An antibody Fv against a SnoaL-like domain-containing protein

We start with an antibody Fv that sits on its target, a SnoaL-like domain-containing protein, using all three heavy-chain loops and the first two light-chain loops. Every structure and binding effect here is computed rather than measured.

Here is the target: MSFRTTSEVVHRFNRAFLERDTSSLAELIAEDCVMEARGPAPDGARYEGLAECLEFCRSLVEDRAGRFEPEAVVVTGERAMVRWRYRFGDGPADSVRGVNLVLVRDGRIVESLGYGKTTGDAPSPAFRARP

And here is the starting design: VH: QITLKESGPTLVKPTQTLTLTCTFSGFSLSSVFIFVSWIRQPPGKALEWLASIGARIDNLNNPSLKSRLTVTKDTSKNQVVLTMTNMDPVDTATYYCARMKWNFAIGYLLDVWGQGTLVTVSS VL: DIQMTQSPSSLSTSVGDRVTITCRASQGLDIYLAWYQQKPGKAPKLLIYAARLLQSGVASRFSGSGSGTDFTFTISSLQPEDVATYFCQQTESPLATFGQGTKLEIK

A model of the two together, with the target as the first chain:
């Protein structure tokens, strides 16, 4: 019996967001999955187990305030890095970019950790990435 | 169509406990980004947030009133209940329930409000 | 606790005039600010979110700008139906805080 590859899982997961179709999400998420949202500060909201993770993902897919647009998927073994843009208005400044770090085992997502850029002009006080 | 409606007593005596019910339709508290918030407005004065409740947050309360406030929910009835103890004439206000919707690009937005109910605290 | 300071507290002006209301936050909010209209005896109505984005169904004469700590709400040409009190609200924290309001009247 073969499982879906990491690439297959992640691309199917991304399609749920692009098509706003939550019907396949339950088969892509593991019973012991952990997800962390990119916010709110400091650590982001944490969701544990299939039921919580599924409600989180459905909430994101169904939120018409904006739309996730996958930009790139980089797969190494069981891990994937998914770069995305979130658009919440019509202008070029009405978007933010981010990334999810994903772990897939036995054809299901077991971990997804979200990180994202801020929506404003205020620089991070911690670091200046490129002087 | 999203609606919220406040119900409960309009007159309360000092020291009594106020209980208000918010009945809503057109959404549920199953989404992790949706909350029901209670906000009050004394006549001619600013709005003051009291408390919020959501799918995973129980009783997020205004710190200045925390010991007096309890918020509970009944998701099967689409209802949220505010309880506020030890009422005083200064608590006379219009009490609103509103939907608070979180989005990481927009924040915690009060996008739909009930019509409000005036509660008078008087002997 | 994030304090919102709104100015002016009241304003009386003429139909067709440009109206400007300001709101200052005690700490940086990025773009997490909303503006509401409240007509006498009515609940607040959301006009603007994310400092500058117009809520669906809201007239284009309403606009917002600013980021960080200083925010501006503008009515480009005042209409009779715009008589109301206007509030800002910070949306960064679930512990909502509001400006004290600006009562707008027509001369």
């Amino acid at each position: 019996m073969s499982f879906r590859t990491t690439s297959e899982v992640v691309h199917r997961f991304n399609r749920a967001f692009l098509e706003r179709d939550t019907s396949s999400l339950a088969e892509l998420i593991a019973e012991d999955c952990v997800m962390e949202a990119r916010g709110p500060a400091p650590d982001g909201a944490r969701y544990e187990g299939l039921a919580e993770c599924l409600e989180f993902c459905r909430s994101l897919v169904e939120d018409r305030a904006g739309r996730f647009e996958p930009e790139a998927v980089v797969v190494t073994g069981e891990r994937a890095m998914v770069r995305w843009r979130y658009r919440f208005g019509d202008g070029p400044a009405d978007s933010v970019r981010g990334v999810n770090l994903v772990l897939v085992r036995d054809g299901r997502i077991v971990e997804s950790l979200g990180y994202g850029k801020t929506t404003g002009d205020a620089p991070s006080p911690a670091f200046r990435a490129r002087p | 169509q999203i609606t919220l409606k406040e119900s409960g007593p309009t007159l309360v005596k000092p020291t009594q406990t106020l209980t208000l019910t918010c009945t809503f339709s057109g959404f549920s508290l199953s989404s992790v980004f949706i909350f029901v918030s209670w906000i009050r407005q004394p006549p001619g004065k600013a709005l003051e947030w009291l408390a919020s409740i959501g799918a995973r947050i129980d009783n997020l309360n205004n710190p200045s009133l925390k010991s007096r406030l309890t918020v509970t929910k009944d998701t099967s009835k689409n209802q949220v209940v505010l309880t506020m103890t030890n009422m005083d004439p200064v608590d006379t206000a219009t009490y609103y329930c509103a939907r608070m919707k979180w989005n990481f690009a927009i924040g915690y937005l009060l996008d739909v409000w009930g019509q409000g109910t005036l509660v008078t605290v008087s002997s | 606790d994030i304090q919102m300071t709104q100015s002016p507290s009241s304003l009386s002006t003429s139909v067709g005039d440009r109206v400007t209301i300001t709101c200052r936050a005690s700490q940086g909010l990025d773009i997490y600010l909303a503006w509401y209209q409240q007509k006498p005896g009515k609940a607040p109505k959301l006009l603007i979110y994310a400092a500058r984005l117009l809520q669906s169904g809201v007239a284009s004469r309403f606009s917002g700008s600013g980021s960080g700590t200083d925010f501006t709400f503008t009515i480009s040409s005042l209409q009779p139906e715009d008589v109301a009190t206007y509030f800002c609200q910070q949306t960064e924290s679930p512990l909502a805080t509001f400006g004290q309001g600006t009562k707008l009247e027509i001369k």

Numbering is sequential along each chain, not by an antibody scheme. The first heavy-chain loop lies against the target helix carrying Ser59, the second meets target Tyr47, and the third reaches the strands around target Tyr86. The light chain covers target loops at Phe88, Asp94 and Thr119. Each mutant is made from, and compared with, the best design so far, which we call the parent sequence.

Take light-chain p.Arg52Phe. The arginine forms a salt bridge with target Asp94 and a hydrogen bond to the backbone of target Ala93. With phenylalanine in place, predicted engagement is far worse than for the parent sequence. No reliable pose emerges, but a phenyl ring can supply neither polar interaction, which probably explains the loss.

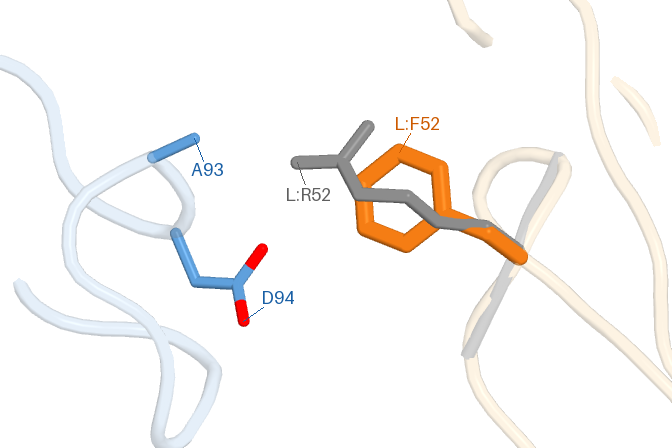
Light-chain p.Arg52Phe is laid onto the parent pose near target Ala93 and Asp94, with the old side chain gray, the new one orange and target residues blue. Dashes in these pictures mark polar contacts in a single prediction; a bond that most other predictions lack is treated as absent in the text.

In heavy-chain p.Ala105Ile, we replace an alanine resting against target Tyr86 and Phe88. The result is a predicted looser binder than the parent sequence. Its placement is uncertain; perhaps the larger side chain lacks room.

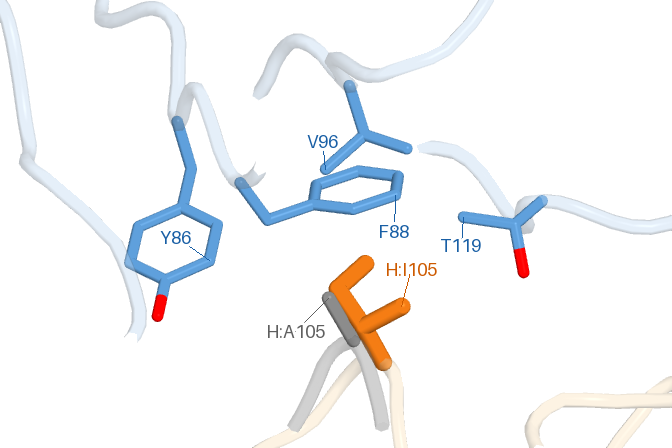
Heavy-chain p.Ala105Ile is shown with target Tyr86, Phe88, Val96 and Thr119.

Heavy-chain p.Ser30Arg changes a serine with no consistent target contact. Under this substitution, interaction is expected to be favored, and the mutant becomes the parent sequence. The arginine only grazes target Glu55, while heavy-chain Trp102 loses contact with target Gly39. Attraction to the acidic helix may help, but the contacts do not really explain the gain.

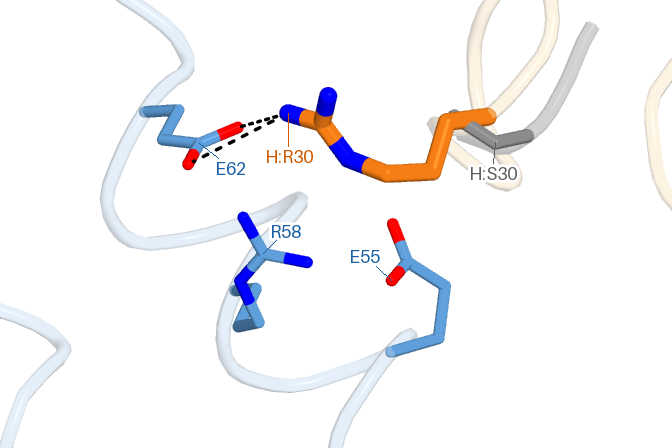
Heavy-chain p.Ser30Arg is shown with target Glu55, Arg58 and Glu62.

Now consider heavy-chain p.Phe104Thr. The phenylalanine nestles among target Arg38, Phe68, Trp84, Tyr86 and Val96. The prediction marks this substitution as strongly affinity-reducing. There is no dependable pose, and threonine is presumably too small to fill that largely aromatic pocket.

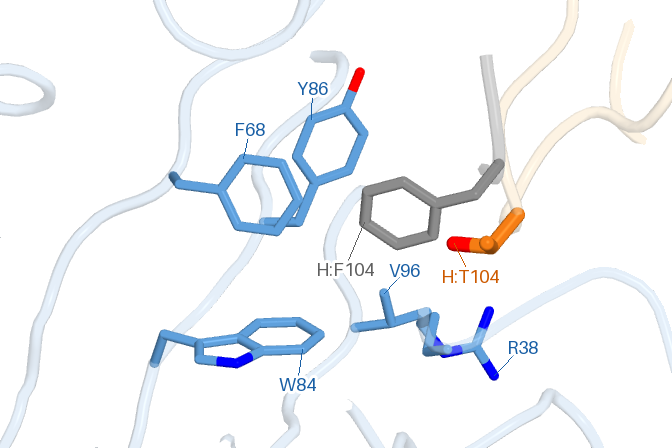
Heavy-chain p.Phe104Thr is shown with target Arg38, Phe68, Trp84, Tyr86 and Val96.

Heavy-chain p.Phe104Ser replaces the same ring in the same pocket. This mutant is modelled to bind far less tightly than the parent sequence. It cannot be placed with confidence either, again suggesting that a small polar group cannot replace the buried ring.

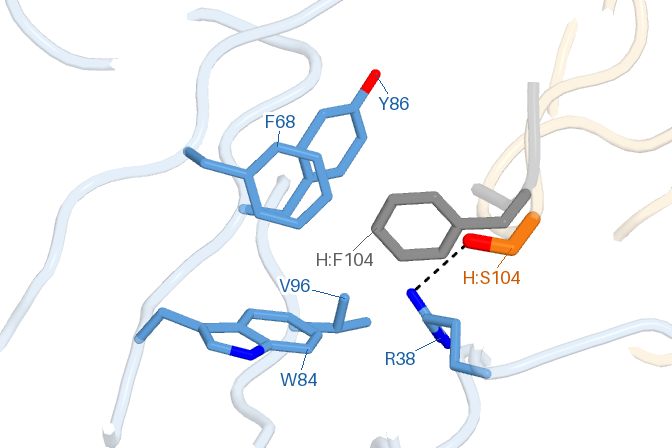
Heavy-chain p.Phe104Ser is shown with target Arg38, Phe68, Trp84, Tyr86 and Val96.

Heavy-chain p.Ser31Asn alters a serine that hydrogen-bonds to target Ser59. With asparagine in place, predicted engagement is better, and we carry it forward. Asparagine keeps that bond, packs against the same residue and adds a hydrogen bond to target Glu62. Its longer amide seems suited to spanning neighboring turns of the helix.

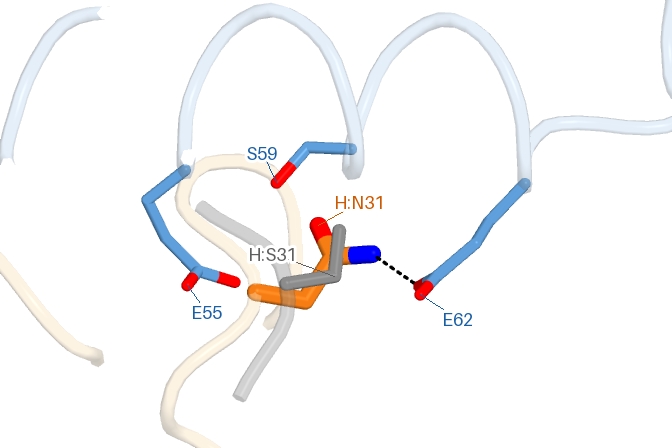
Heavy-chain p.Ser31Asn is shown with target Glu55, Ser59 and Glu62.

Next we evaluate heavy-chain p.Phe33Asn, where the ring lies against target Phe56, Ser59 and Leu60. The computed result is a looser binder than the parent sequence. Asparagine merely brushes target Ser59 and Leu60, so the likely cost is lost nonpolar packing.

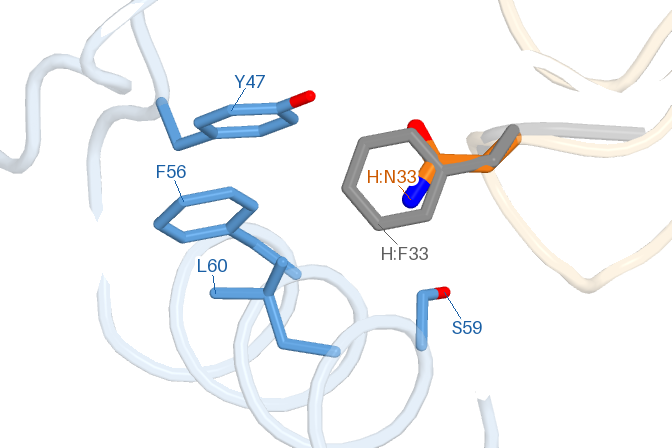
Heavy-chain p.Phe33Asn is shown with target Tyr47, Phe56, Ser59 and Leu60.

Heavy-chain p.Asn103Asp puts a charge where asparagine hydrogen-bonds to target Asp63 and Tyr86. Interaction is predicted to be disfavored. The aspartate keeps the bond to target Tyr86 and forms a salt bridge with target Arg64, but gives up target Asp63. Other bonds appear, including a salt bridge from heavy-chain Arg99 to target Asp63, while heavy-chain Asn31 and light-chain Arg52 lose their bonds to target Glu62 and Ala93, respectively. Replacing a hydrogen-bond donor with a negative charge beside an acid plausibly outweighs the gains.

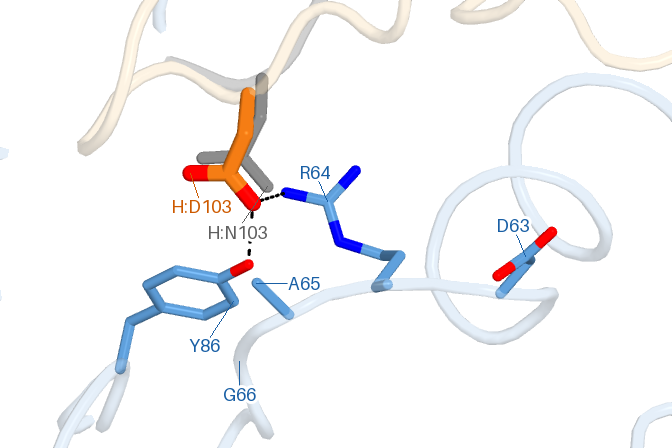
Heavy-chain p.Asn103Asp is shown with target Asp63, Arg64 and Tyr86.

Light-chain p.Arg52Asn returns us to the arginine holding target Ala93 and Asp94. This mutant is expected to bind far less tightly than the parent sequence. Asparagine scarcely reaches target Asp94. Together with the phenylalanine result, this suggests that the position needs reach and positive charge.

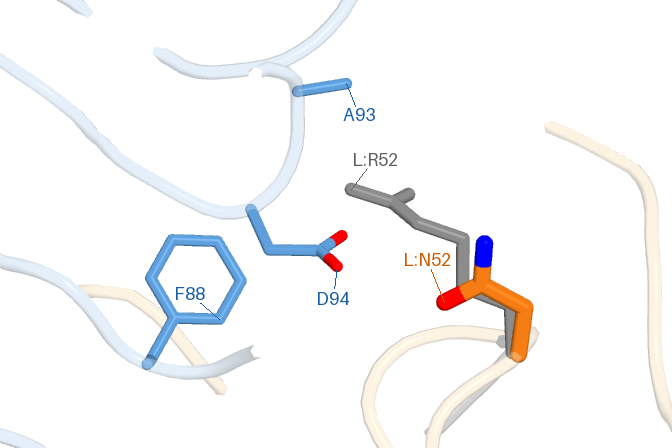
Light-chain p.Arg52Asn is shown with target Phe88, Ala93 and Asp94.

Heavy-chain p.Ala105Leu revisits the alanine against target Tyr86 and Phe88. With leucine in place, modelled engagement is far worse than for the parent sequence. No trustworthy pose results. Since isoleucine also loses ground, we can infer a space suited to something as small as a methyl group.

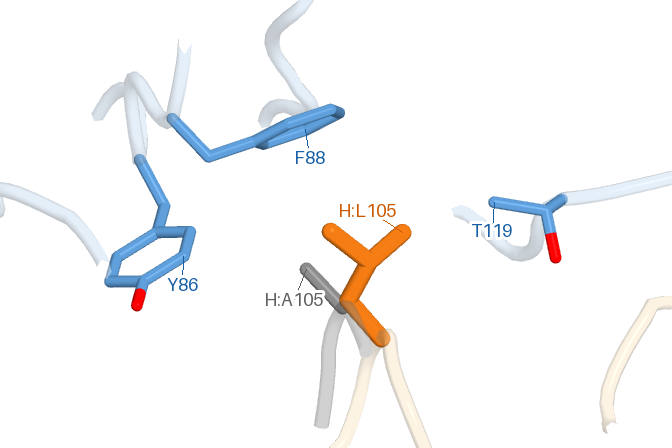
Heavy-chain p.Ala105Leu is shown with target Tyr86, Phe88 and Thr119.

We turn to light-chain p.Asp30Thr. The aspartate lies against target Thr119 and Gly120, hydrogen-bonding to the former and to the backbone of the latter. The prediction is a looser binder than the parent sequence. Threonine makes only glancing contact with target Thr119, and heavy-chain Lys101 loses its salt bridge to target Asp63. The carboxylate is probably the better hydrogen-bond acceptor for this target loop.

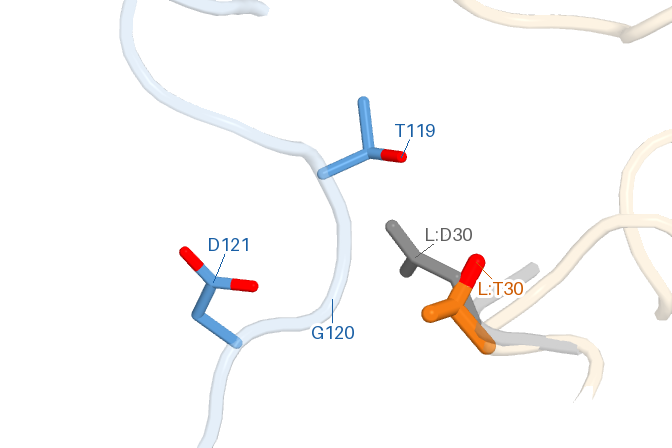
Light-chain p.Asp30Thr is shown with target Thr119, Gly120 and Asp121.

Heavy-chain p.Asn31Lys exchanges the asparagine bonded to target Ser59 and Glu62. Under this substitution, computed interaction is disfavored. Lysine forms salt bridges with target Glu55 and Glu62 but lets go of Ser59, and heavy-chain Val32 loses its packing against target Phe56 and its backbone bond to target Ser59. A close fit to the helix apparently matters more here than added charge pairs.

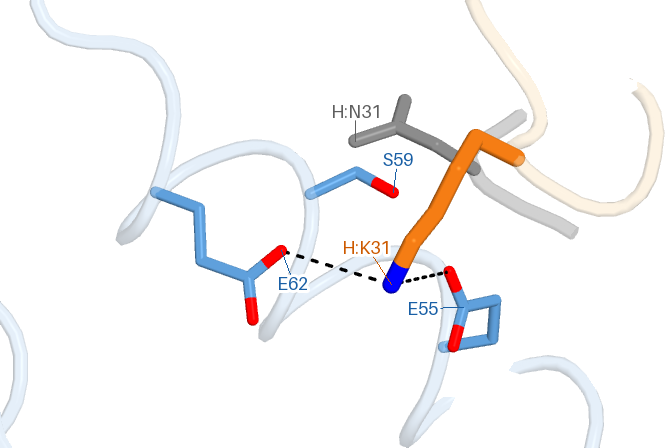
Heavy-chain p.Asn31Lys is shown with target Glu55, Ser59 and Glu62.

Heavy-chain p.Phe33Leu replaces the ring touching target Phe56, Ser59 and Leu60. This mutant is predicted to bind more tightly, and it becomes the parent sequence. Leucine retains only target Ser59 and Leu60, and light-chain Asp30 loses its bond to the backbone of target Gly120. The contacts alone do not explain the improvement, though leucine may fit the helix more comfortably while staying nonpolar.

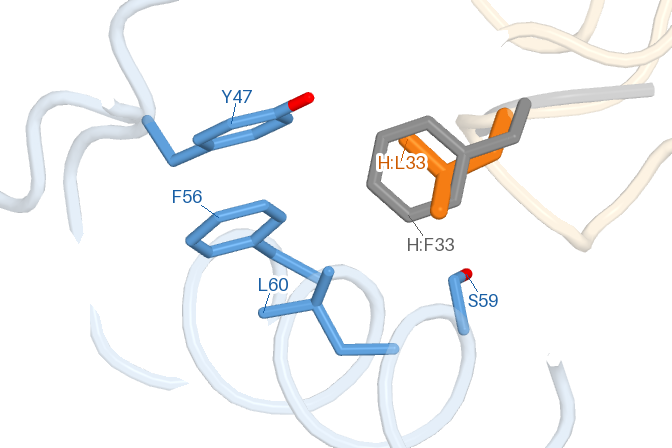
Heavy-chain p.Phe33Leu is shown with target Tyr47, Phe56, Ser59 and Leu60.

Heavy-chain p.Trp102Ile changes a tryptophan that, in the current parent sequence, covers target Gly39 and Pro40. With isoleucine in place, predicted engagement is worse. Isoleucine leaves both residues and just skims target Asp63, although heavy-chain Ile106 gains contact with target Phe88. A flat ring probably covers the glycine and proline better than a branched chain can.

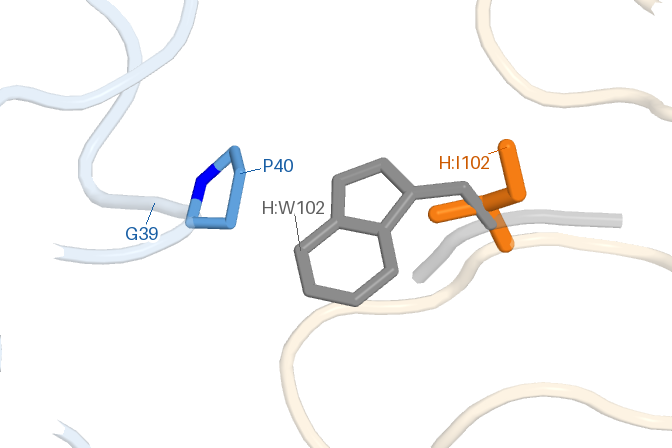
Heavy-chain p.Trp102Ile is shown with target Gly39 and Pro40.

In heavy-chain p.Leu33Val, we shorten the leucine resting on target Ser59 and Leu60. The modelled result is a looser binder than the parent sequence. Valine keeps only target Ser59, and heavy-chain Asn31 loses its hold on target Ser59 and Glu62. Contacts form elsewhere with target Ala37, Arg38 and Gly120, but they seem not to compensate for a side chain too short to reach target Leu60.

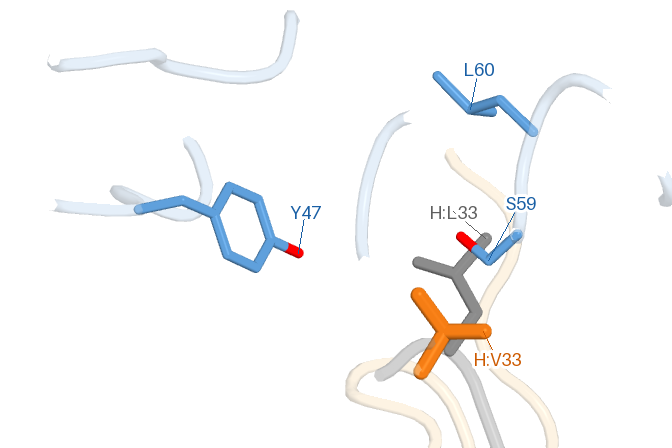
Heavy-chain p.Leu33Val is shown with target Tyr47, Ser59 and Leu60.

Heavy-chain p.Trp102Tyr exchanges the tryptophan over target Gly39 and Pro40. Interaction is expected to be favored, and we carry this substitution forward. Tyrosine covers both residues, consistent with a preference for an aromatic face. The unchanged contacts leave its advantage over tryptophan unexplained.

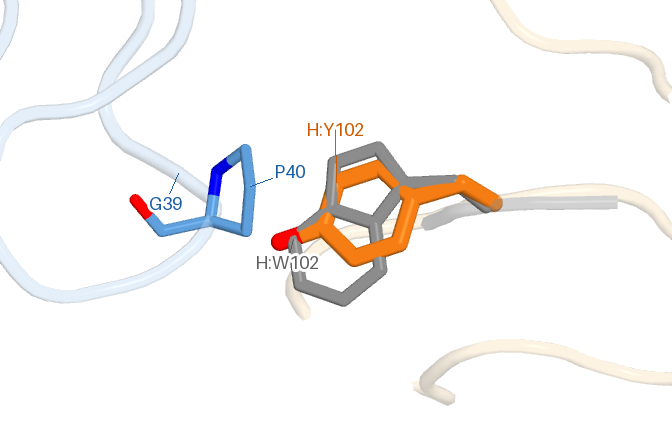
Heavy-chain p.Trp102Tyr is shown with target Gly39 and Pro40.

Heavy-chain p.Leu33Ser places a hydroxyl where leucine meets target Ser59 and Leu60. The prediction marks it as affinity-reducing. Serine hydrogen-bonds to target Ser59, but the packing disappears, as do the bonds from heavy-chain Asn31 to target Ser59 and Glu62 and from the heavy-chain Val32 backbone to target Ser59. Leucine likely helps seat the whole loop.

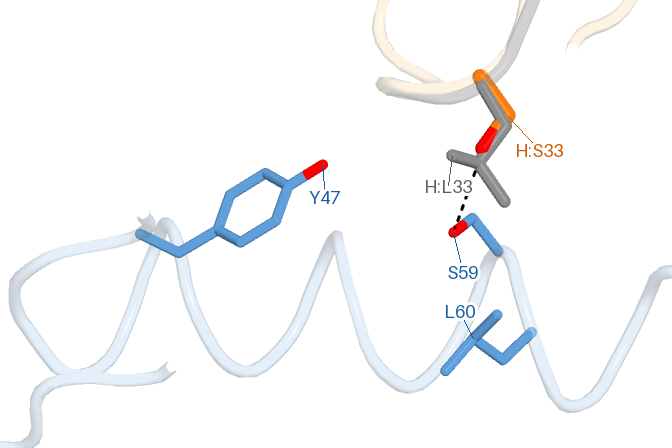
Heavy-chain p.Leu33Ser is shown with target Tyr47, Ser59 and Leu60.

The best design overall carries heavy-chain p.Ser30Arg + p.Ser31Asn + p.Phe33Leu + p.Trp102Tyr, with the light chain unchanged. It is predicted to bind far better than the starting design, and its interface is modelled with confidence.

Here is its sequence: VH: QITLKESGPTLVKPTQTLTLTCTFSGFSLRNVLIFVSWIRQPPGKALEWLASIGARIDNLNNPSLKSRLTVTKDTSKNQVVLTMTNMDPVDTATYYCARMKYNFAIGYLLDVWGQGTLVTVSS VL: DIQMTQSPSSLSTSVGDRVTITCRASQGLDIYLAWYQQKPGKAPKLLIYAARLLQSGVASRFSGSGSGTDFTFTISSLQPEDVATYFCQQTESPLATFGQGTKLEIK

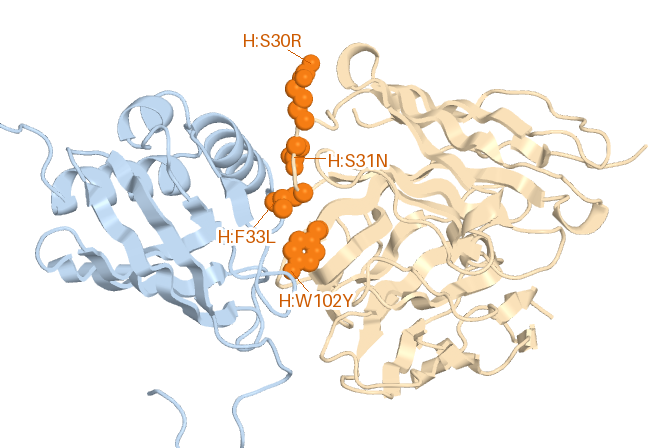
The whole final complex has the target in pale blue, the binder in pale orange and the side chains that differ from the start as orange spheres.

So what does this target want? In the third heavy-chain loop, the predictions favor phenylalanine at 104 for the aromatic pocket, a small alanine at 105, a neutral amide at 103 beside target Asp63, and an aromatic ring at 102, with tyrosine the best tried. Along the target helix, they favor heavy-chain arginine at 30, asparagine at 31 and the medium-sized, nonpolar leucine at 33. On the light chain, they favor arginine at 52 for target Asp94 and aspartate at 30 for target Thr119.

The predictions argue most strongly against small polar residues at heavy-chain 104, bulk at heavy-chain 105 and removal of light-chain Arg52. They also discourage short or polar residues at heavy-chain 33, and new salt bridges at heavy-chain 31 or 103 that come at the expense of existing hydrogen bonds.